# Nanobody design review: a Lysobacter antitoxin

The target is the antitoxin Xre/MbcA/ParS-like toxin-binding domain-containing protein of Lysobacter ruishenii.

Target sequence: MDGADGTASEVAPGEVLAKAVGRAAAWLGLSDQELLQALELQAPSGELEAGSTAWHSALSLIHLAYRLEHLAGDQHGAQQWLRGSNVGLGRPPIERLVEPGGASALLDYTHTFYR

Starting nanobody (both chains numbered sequentially): DVQLQESGGGLVQAGGSLRLSCAASGSIFWMIAIGWWRQAPGKEREFVARIETLEESELADSVKGRFTISIDSAENTLALQMNRLKPEDTAVYYCFAILDRQYWGQGTQVTVSS

Here is the predicted structure of the unmutated complex.
Amino acid sequence: MDGADGTASEVAPGEVLAKAVGRAAAWLGLSDQELLQALELQAPSGELEAGSTAWHSALSLIHLAYRLEHLAGDQHGAQQWLRGSNVGLGRPPIERLVEPGGASALLDYTHTFYR
Amino acid sequence: DVQLQESGGGLVQAGGSLRLSCAASGSIFWMIAIGWWRQAPGKEREFVARIETLEESELADSVKGRFTISIDSAENTLALQMNRLKPEDTAVYYCFAILDRQYWGQGTQVTVSS
């Protein structure tokens, strides 16, 4: 009686996304506080509401991890990029990440910089 | 941002096996979901299998027990092992992935003769 085609046992996108962004945050070396700030949340959530600020920020953050692995070559490089000086941004990317809209802004920055 | 390319399709006799592969242009480690759909002539595209967050897999009832979905991290590929193939499995098989949106490959033809 297993669900078979995905519709009978469908996991809400918000629960899947919450797990995925947690994995991305851990990979990037974000503290719990940094993740909350990046998602603009006051407390951890096991489910992100579709269309919410946290939902959009989570998608951007996962996409950013994808970009950084490609651009930096590995996890260490990605973490160093986040915390090191950045001439184009004028400050370490982590400082922008934890501000409103930071994940999206950094993602846009990587598209402009790397192409 | 993500390009997907299927391979491994072909002609096989009923009862036979085929292994499909899907190569992605970037690391599939980050995909929220990755999997397979298929479309037979004159029919709507239908779900076959997927892996969510590289952890949970799900297969359609029609292929459960015969098909296996897997990820090869070293090769950065998604695979679909298809055993005990039936003529009803004849279709174009599409790889799909979800990152910021859905991405689809061009498809690979699988034909199962009786």

All structures and binding effects here were computed, not measured.

## 1. Phe29Leu/Trp30Lys

Seemingly, the Phe29Leu/Trp30Lys variant's predicted affinity was far below that of the starting design, the current lead. In CDR1, Phe29's backbone had hydrogen-bonded to target Arg23, while Trp30 lay against Ala24, Trp27, Ala65 and Tyr66 and bonded to Glu69. The variant could not be placed reliably, perhaps because charged lysine suited that largely nonpolar patch poorly.

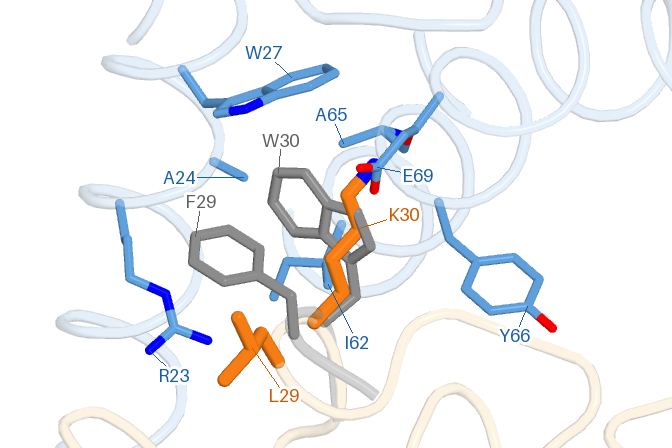
Phe29Leu/Trp30Lys on the earlier pose near target Arg23, Trp27 and Tyr66, with old side chains gray, new ones orange and target residues blue. The close-ups each come from a single predicted structure, whose polar contacts are dashed; a bond that most other predictions lack is treated as absent in the text.

## 2. Ser27His/Arg50Phe/Thr53Lys

The model suggested that Ser27His/Arg50Phe/Thr53Lys left affinity much lower than before. Ser27 and Arg50 had only grazed the target, but CDR2's Thr53 had rested on target Ala20, its backbone bonded to Arg23. No dependable pose emerged. Lysine may have been too long and too positive beside target Lys19 and Arg23.

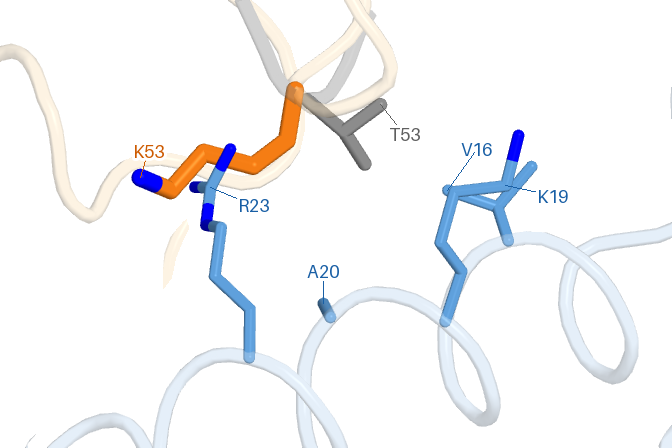
Thr53Lys on the earlier pose near target Lys19, Ala20 and Arg23.

## 3. Arg50Lys/Leu59Gly

The Arg50Lys/Leu59Gly variant's predicted affinity probably stayed level with the current lead, which was retained. In CDR2, lysine gave up Arg50's faint contact with target Asp5 and Gly6, and position 59 engaged the target in neither form. Although the pose shifted, both side chains appeared dispensable.

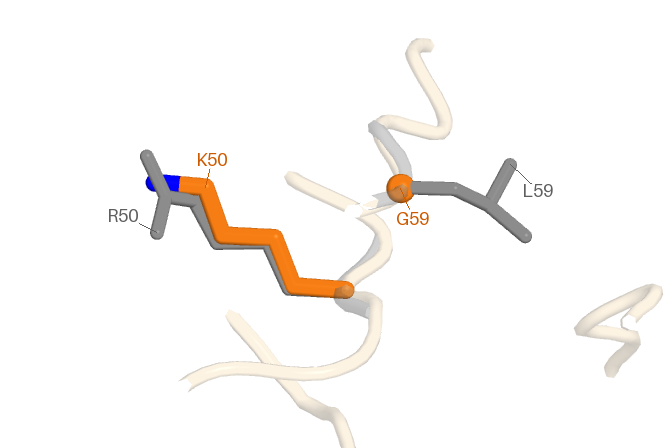
Arg50Lys/Leu59Gly with the old binder laid onto the new pose and no target residue close enough to draw.

## 4. Leu99Phe

The Leu99Phe swap was predicted to destabilize binding. Leu99, in CDR3, had nestled against target His63 and Tyr66, and with phenylalanine the pose became uncertain. A rigid ring may have fitted beside those two rings less well than branched leucine.

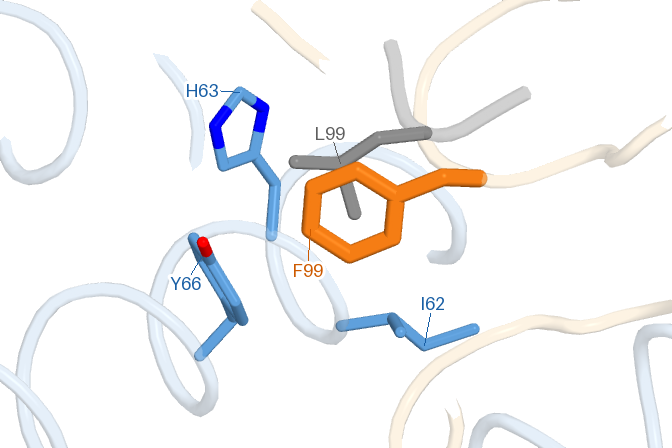
Leu99Phe near target Ile62, His63 and Tyr66.

## 5. Thr53Pro/Glu55Asp

Variant Thr53Pro/Glu55Asp was modelled as a weaker binder than the current lead. In CDR2, proline kept the backbone bond to target Arg23 but lost the packing against Ala20, while Asp55 turned a marginal contact with target Lys19 into a salt bridge. The pose moved, and binder Asp1 lost its backbone bond to target Tyr66. The new charge pair apparently did not cover these losses.

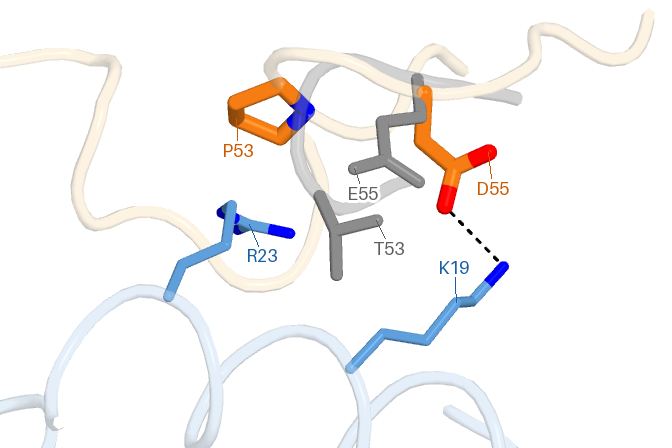
Thr53Pro/Glu55Asp near target Lys19 and Arg23, with the old binder laid onto the new pose.

## 6. Asp100Thr

The predicted affinity conferred by Asp100Thr exceeded that of the current lead, so the swap was kept. In CDR3, aspartate had merely leaned on target His63. Threonine also hydrogen-bonded to it and reached target Leu59, plausibly because it offers both a hydroxyl and a methyl. Binder Asp1 traded some contacts at target His63 and Tyr66 for new ones at His111, and binder Ser25 gained a bond to Tyr66.

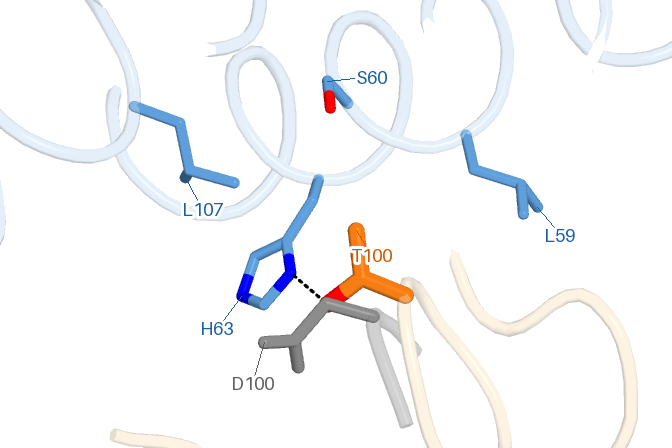
Asp100Thr near target Leu59, Ser60, His63 and Leu107.

## 7. Tyr103Leu

The Tyr103Leu variant's computed affinity appeared far lower than the current lead's. Tyr103, in CDR3, had only brushed target His63, yet leucine left no trustworthy pose. So light a contact did not explain the loss; the ring may have supported the loop itself.

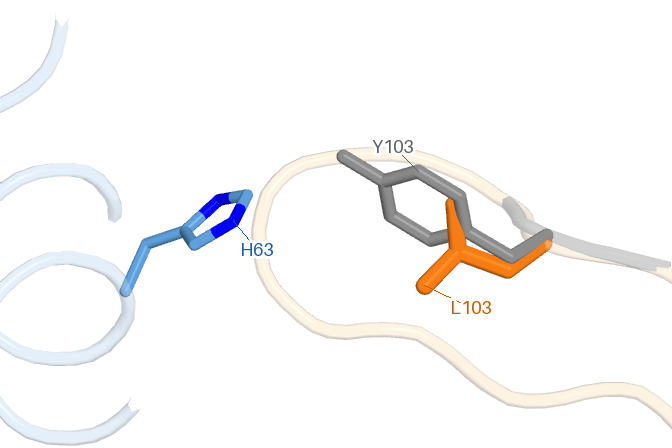
Tyr103Leu on the earlier pose beside target His63.

## 8. Thr100Ile

According to the model, Thr100Ile left affinity lower than before. Isoleucine still touched target His63 but lost the hydrogen bond and the contact with Leu59. The pose shifted, and binder Asp1 lost its bond to target His111. Since both side chains are beta-branched, threonine's hydroxyl or smaller size probably mattered.

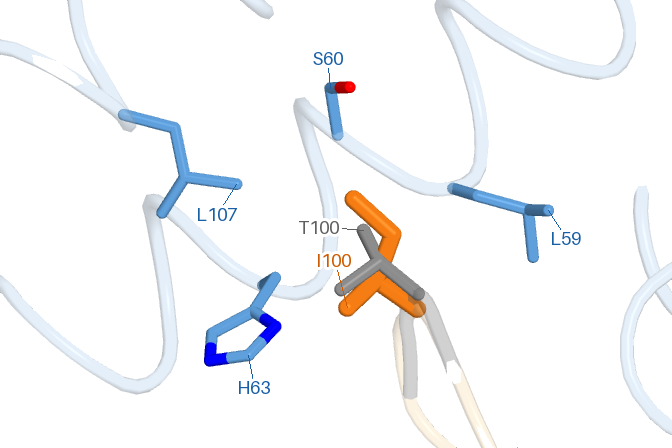
Thr100Ile near target Leu59 and His63.

## 9. Ser27His/Leu54Ile/Leu99Phe

Expected affinity for Ser27His/Leu54Ile/Leu99Phe sank below the current lead. His27 stayed peripheral, Ile54 in CDR2 met target Arg23, and Phe99 added target Ile62 to its neighbours. However, the pose moved and binder Asp1 lost its hold on target His63 and His111. The extra packing may have come at the expense of the N-terminus.

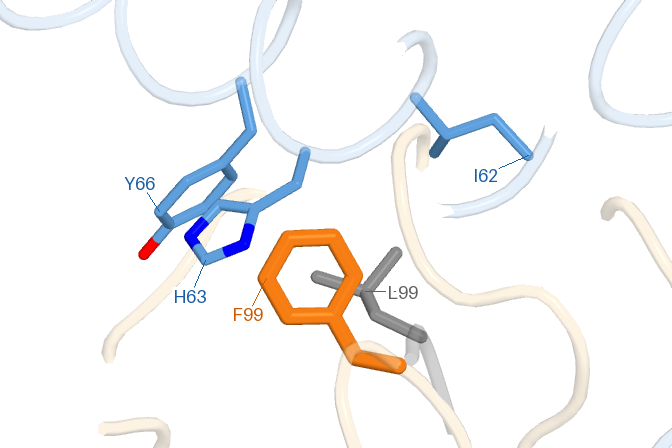
Leu99Phe near target Ile62, His63 and Tyr66.

## 10. Ser27Thr/Ile32Phe/Tyr103Ser

For Ser27Thr/Ile32Phe/Tyr103Ser, the computed verdict was strongly destabilizing for binding. All three original residues had made only glancing contacts, CDR1's Ile32 with target Ala12, Leu17 and Leu59. The variant found no convincing pose. Removing Tyr103 might have sufficed, as in variant 7, though crowding by Phe32 was also possible.

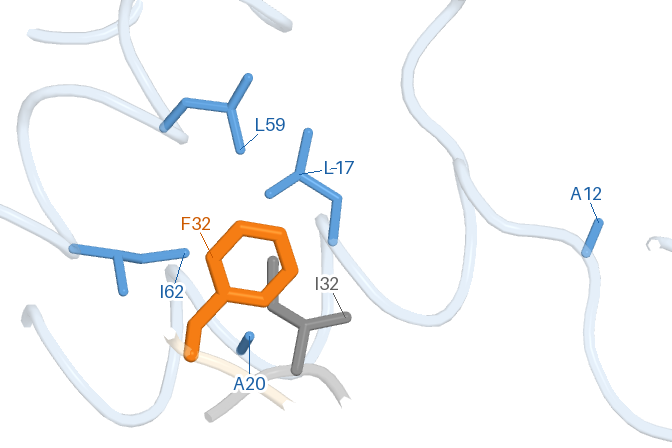
Ile32Phe near target Leu17, Leu59 and Ile62.

## 11. Trp30Phe/Gln102Arg

Variant Trp30Phe/Gln102Arg behaved in the model as an improved binder and became the current lead. Phe30 gave up the hydrogen bond to target Glu69 but packed against it, along with Trp27, Ala65 and Tyr66. Position 102 in CDR3 remained marginal. Binder Phe29, Ile32 and Glu52 gained packing against target Trp27, Leu17 and Val16, respectively, while Asp1 left target His111. The smaller ring may have let the loops settle closer, though neither swap was tested alone.

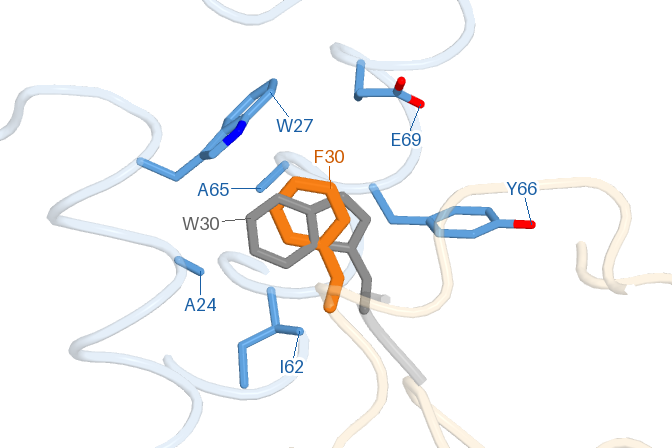
Trp30Phe near target Trp27, Ala65, Tyr66 and Glu69.

## 12. Gly26Phe/Glu56Arg

The affinity predicted for Gly26Phe/Glu56Arg trailed the current lead by a wide margin. In CDR1, Phe26 packed against target Tyr66 but lost glycine's backbone bond to it. In CDR2, Arg56 broke Glu56's salt bridge with target Lys19, as expected of a charge reversal. Binder Met31, Ile32 and Leu99 also lost packing, and new contacts with target Ala4 and Arg23 evidently did not compensate.

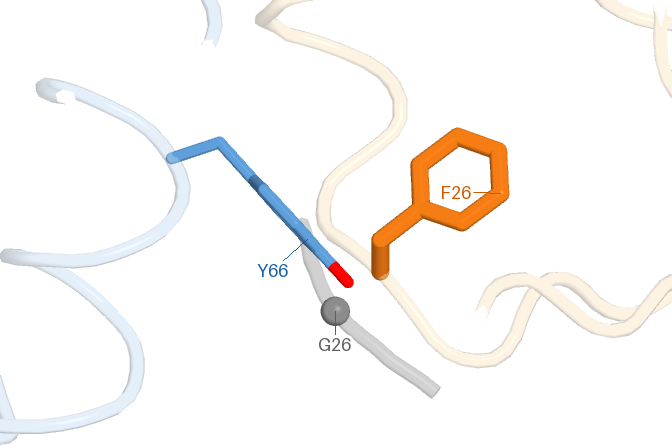
Gly26Phe beside target Tyr66.

## 13. Gly26Asp/Ser27Gly/Arg102Lys

The Gly26Asp/Ser27Gly/Arg102Lys variant seemed in the prediction to bind far more weakly than the current lead. Its placement was unreliable. Of the replaced residues, only Gly26 had made a firm contact, through its backbone to target Tyr66. As in variant 12, a side chain there may have disfavored a backbone shape open to glycine.

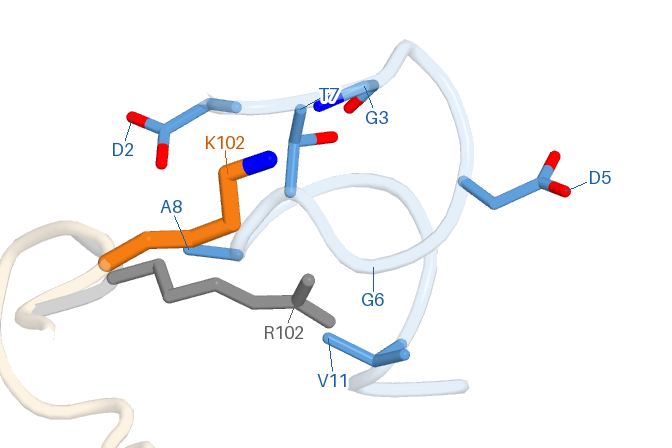
Arg102Lys on the earlier pose near target Asp2, Asp5 and Val11.

## 14. Phe29Trp/Glu52Thr/Thr53Ala

The model indicated that Phe29Trp/Glu52Thr/Thr53Ala raised affinity, and all three swaps were carried forward. Trp29 preserved the contacts with target Arg23 and Trp27, Thr52 stayed against Val16, and Ala53 kept Ala20 while releasing Val16. Binder Met31 gained a backbone bond to target Arg23, and Leu54 settled against target Val16 and Lys19, although Leu99 left target Ile62. Smaller CDR2 residues perhaps allowed a closer approach to the helix, but the credit could not be divided.

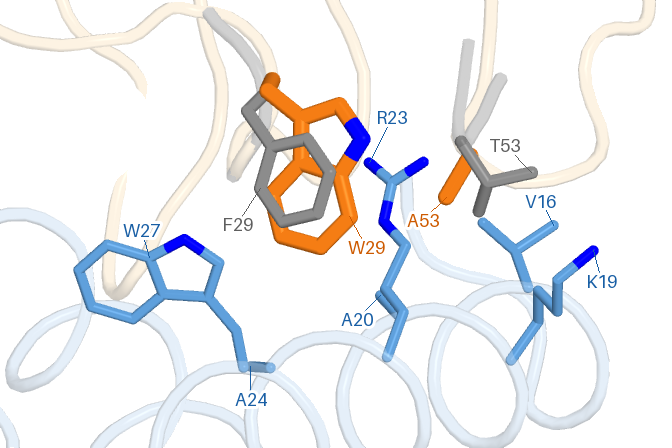
Thr53Ala and Phe29Trp near target Val16, Ala20, Arg23 and Trp27.

## 15. Ala33Glu/Glu58Gln

With Ala33Glu/Glu58Gln, computed affinity probably stayed about level, and the current lead stood. Neither position 33 in CDR1 nor 58 in CDR2 made lasting contact with the target before or after, which likely explained why changing their charges mattered little.

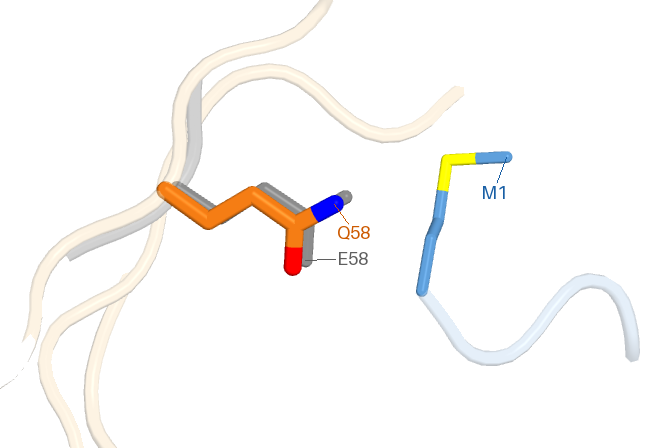
Glu58Gln near target Met1.

## 16. Trp29Phe/Phe30Tyr

Trp29Phe/Phe30Tyr was predicted to be heavily destabilizing for binding. Phe29 kept its packing but lost the backbone bond to target Arg23, while Tyr30 gained a hydrogen bond to target Glu69. Binder Gly26 and Met31 lost their backbone bonds, and Asp1 its salt bridge to target Arg67, despite new contacts elsewhere. Since Phe29 had served in earlier leads, the added hydroxyl was the likelier cause, possibly by displacing CDR1.

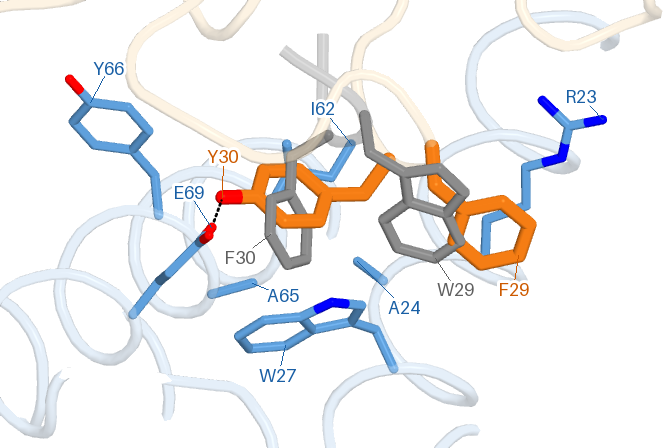
Phe30Tyr and Trp29Phe near target Arg23, Trp27, Tyr66 and Glu69.

## 17. Phe30Leu/Ile32Met

Variant Phe30Leu/Ile32Met emerged from the prediction as a badly compromised binder. Leu30 stayed in its patch, exchanging target Glu69 for Ala24, while Met32 left target Ile62 for Ala12 and Ala20. Despite gains at binder Ser27 and Ala53, the Asp1 salt bridge, Met31's backbone bond and Leu99's packing against target His63 disappeared. Hydrophobicity alone was apparently not enough without the matching shape.

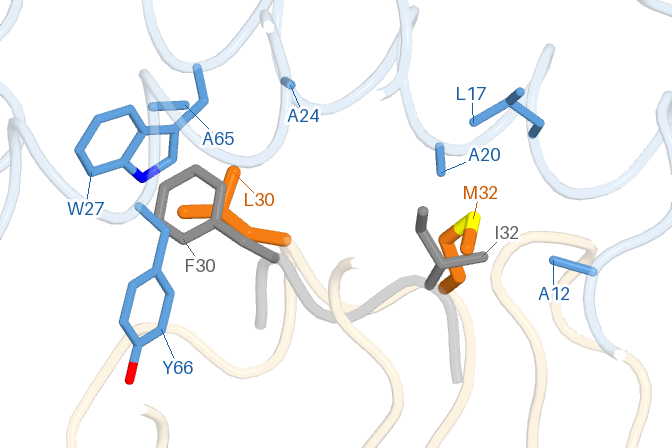
Phe30Leu/Ile32Met near target Leu17, Ala20, Trp27 and Tyr66.

## 18. Phe30Gly/Ala53Val/Thr100Asn

The modelled affinity of Phe30Gly/Ala53Val/Thr100Asn fell far short of the current lead's. No credible pose remained. The swaps removed the ring beside target Trp27 and Tyr66, added bulk at Ala20 and replaced the hydroxyl bonded to His63. With all three loops altered, any of them could have been responsible.

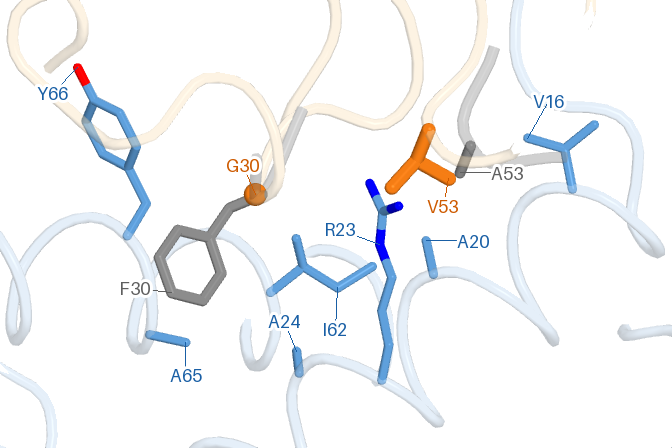
Phe30Gly and Ala53Val on the earlier pose near target Ala20, Arg23 and Tyr66.

## 19. Ala33Glu/Ile98Thr

Seemingly, the Ala33Glu/Ile98Thr variant's predicted affinity was higher than the current lead's, and both swaps were kept. Neither position steadily touched the target in either form, so contacts did not explain the gain. Ala33Glu had been part of a neutral pair in variant 15, hinting at an indirect effect of CDR3's Thr98, alone or with Glu33.

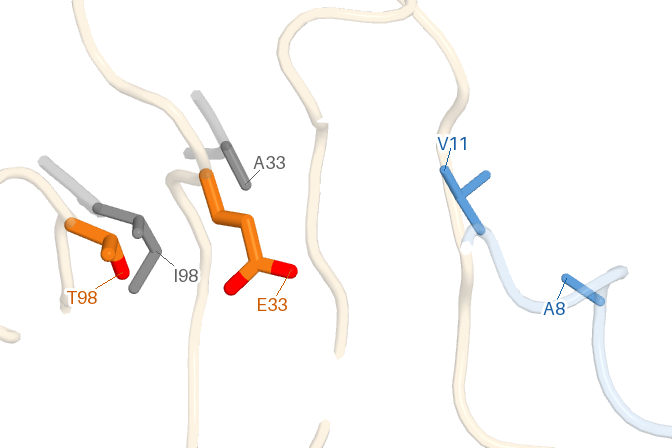
Ile98Thr and Ala33Glu near target Ala8 and Val11.

## The resulting design

Variant 19 was the best overall, with a confidently modelled interface and far better predicted binding than the start. It combined Phe29Trp/Trp30Phe/Ala33Glu/Glu52Thr/Thr53Ala/Ile98Thr/Asp100Thr/Gln102Arg.

Final sequence: DVQLQESGGGLVQAGGSLRLSCAASGSIWFMIEIGWWRQAPGKEREFVARITALEESELADSVKGRFTISIDSAENTLALQMNRLKPEDTAVYYCFATLTRRYWGQGTQVTVSS

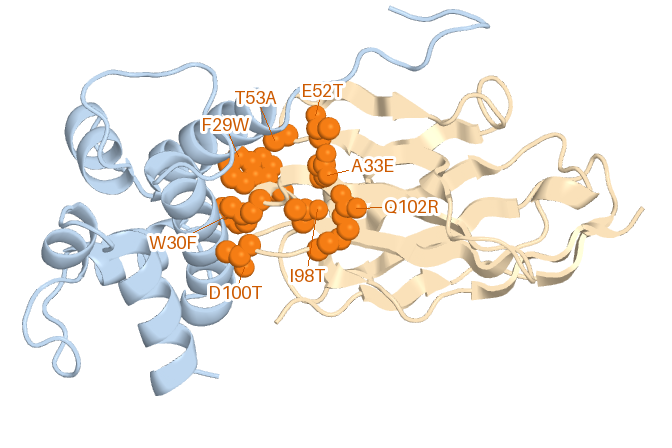
The final complex, with the target pale blue, the binder pale orange and side chains differing from the start as orange spheres.

## What the predictions favor

In CDR1, the predictions favored aromatic rings: Phe30 against target Trp27, Ala65, Tyr66 and Glu69, and Trp29 against Arg23 and Trp27. Around them, binder Gly26 and Met31 supplied backbone bonds to target Tyr66 and Arg23, and Ile32 met target Leu17 and Ile62.

In CDR2, they favored small residues at 52 and 53, facing target Val16 and Ala20, with Leu54 packed alongside. In CDR3, they favored Leu99, Thr100 and Tyr103 around target His63, with position 100 small and able to hydrogen-bond. Binder Asp1 added polar links to target His63, Arg67 and His111.

Single swaps argued against Phe99, Ile100 and Leu103. Less directly, combined swaps argued against replacing Gly26 or Ile32, placing Lys, Tyr, Leu or Gly at 30, putting Lys, Pro or Val at 53, and bringing positive charge near target Lys19. Extra contacts did not ensure better predicted binding, particularly when they displaced existing hydrogen bonds.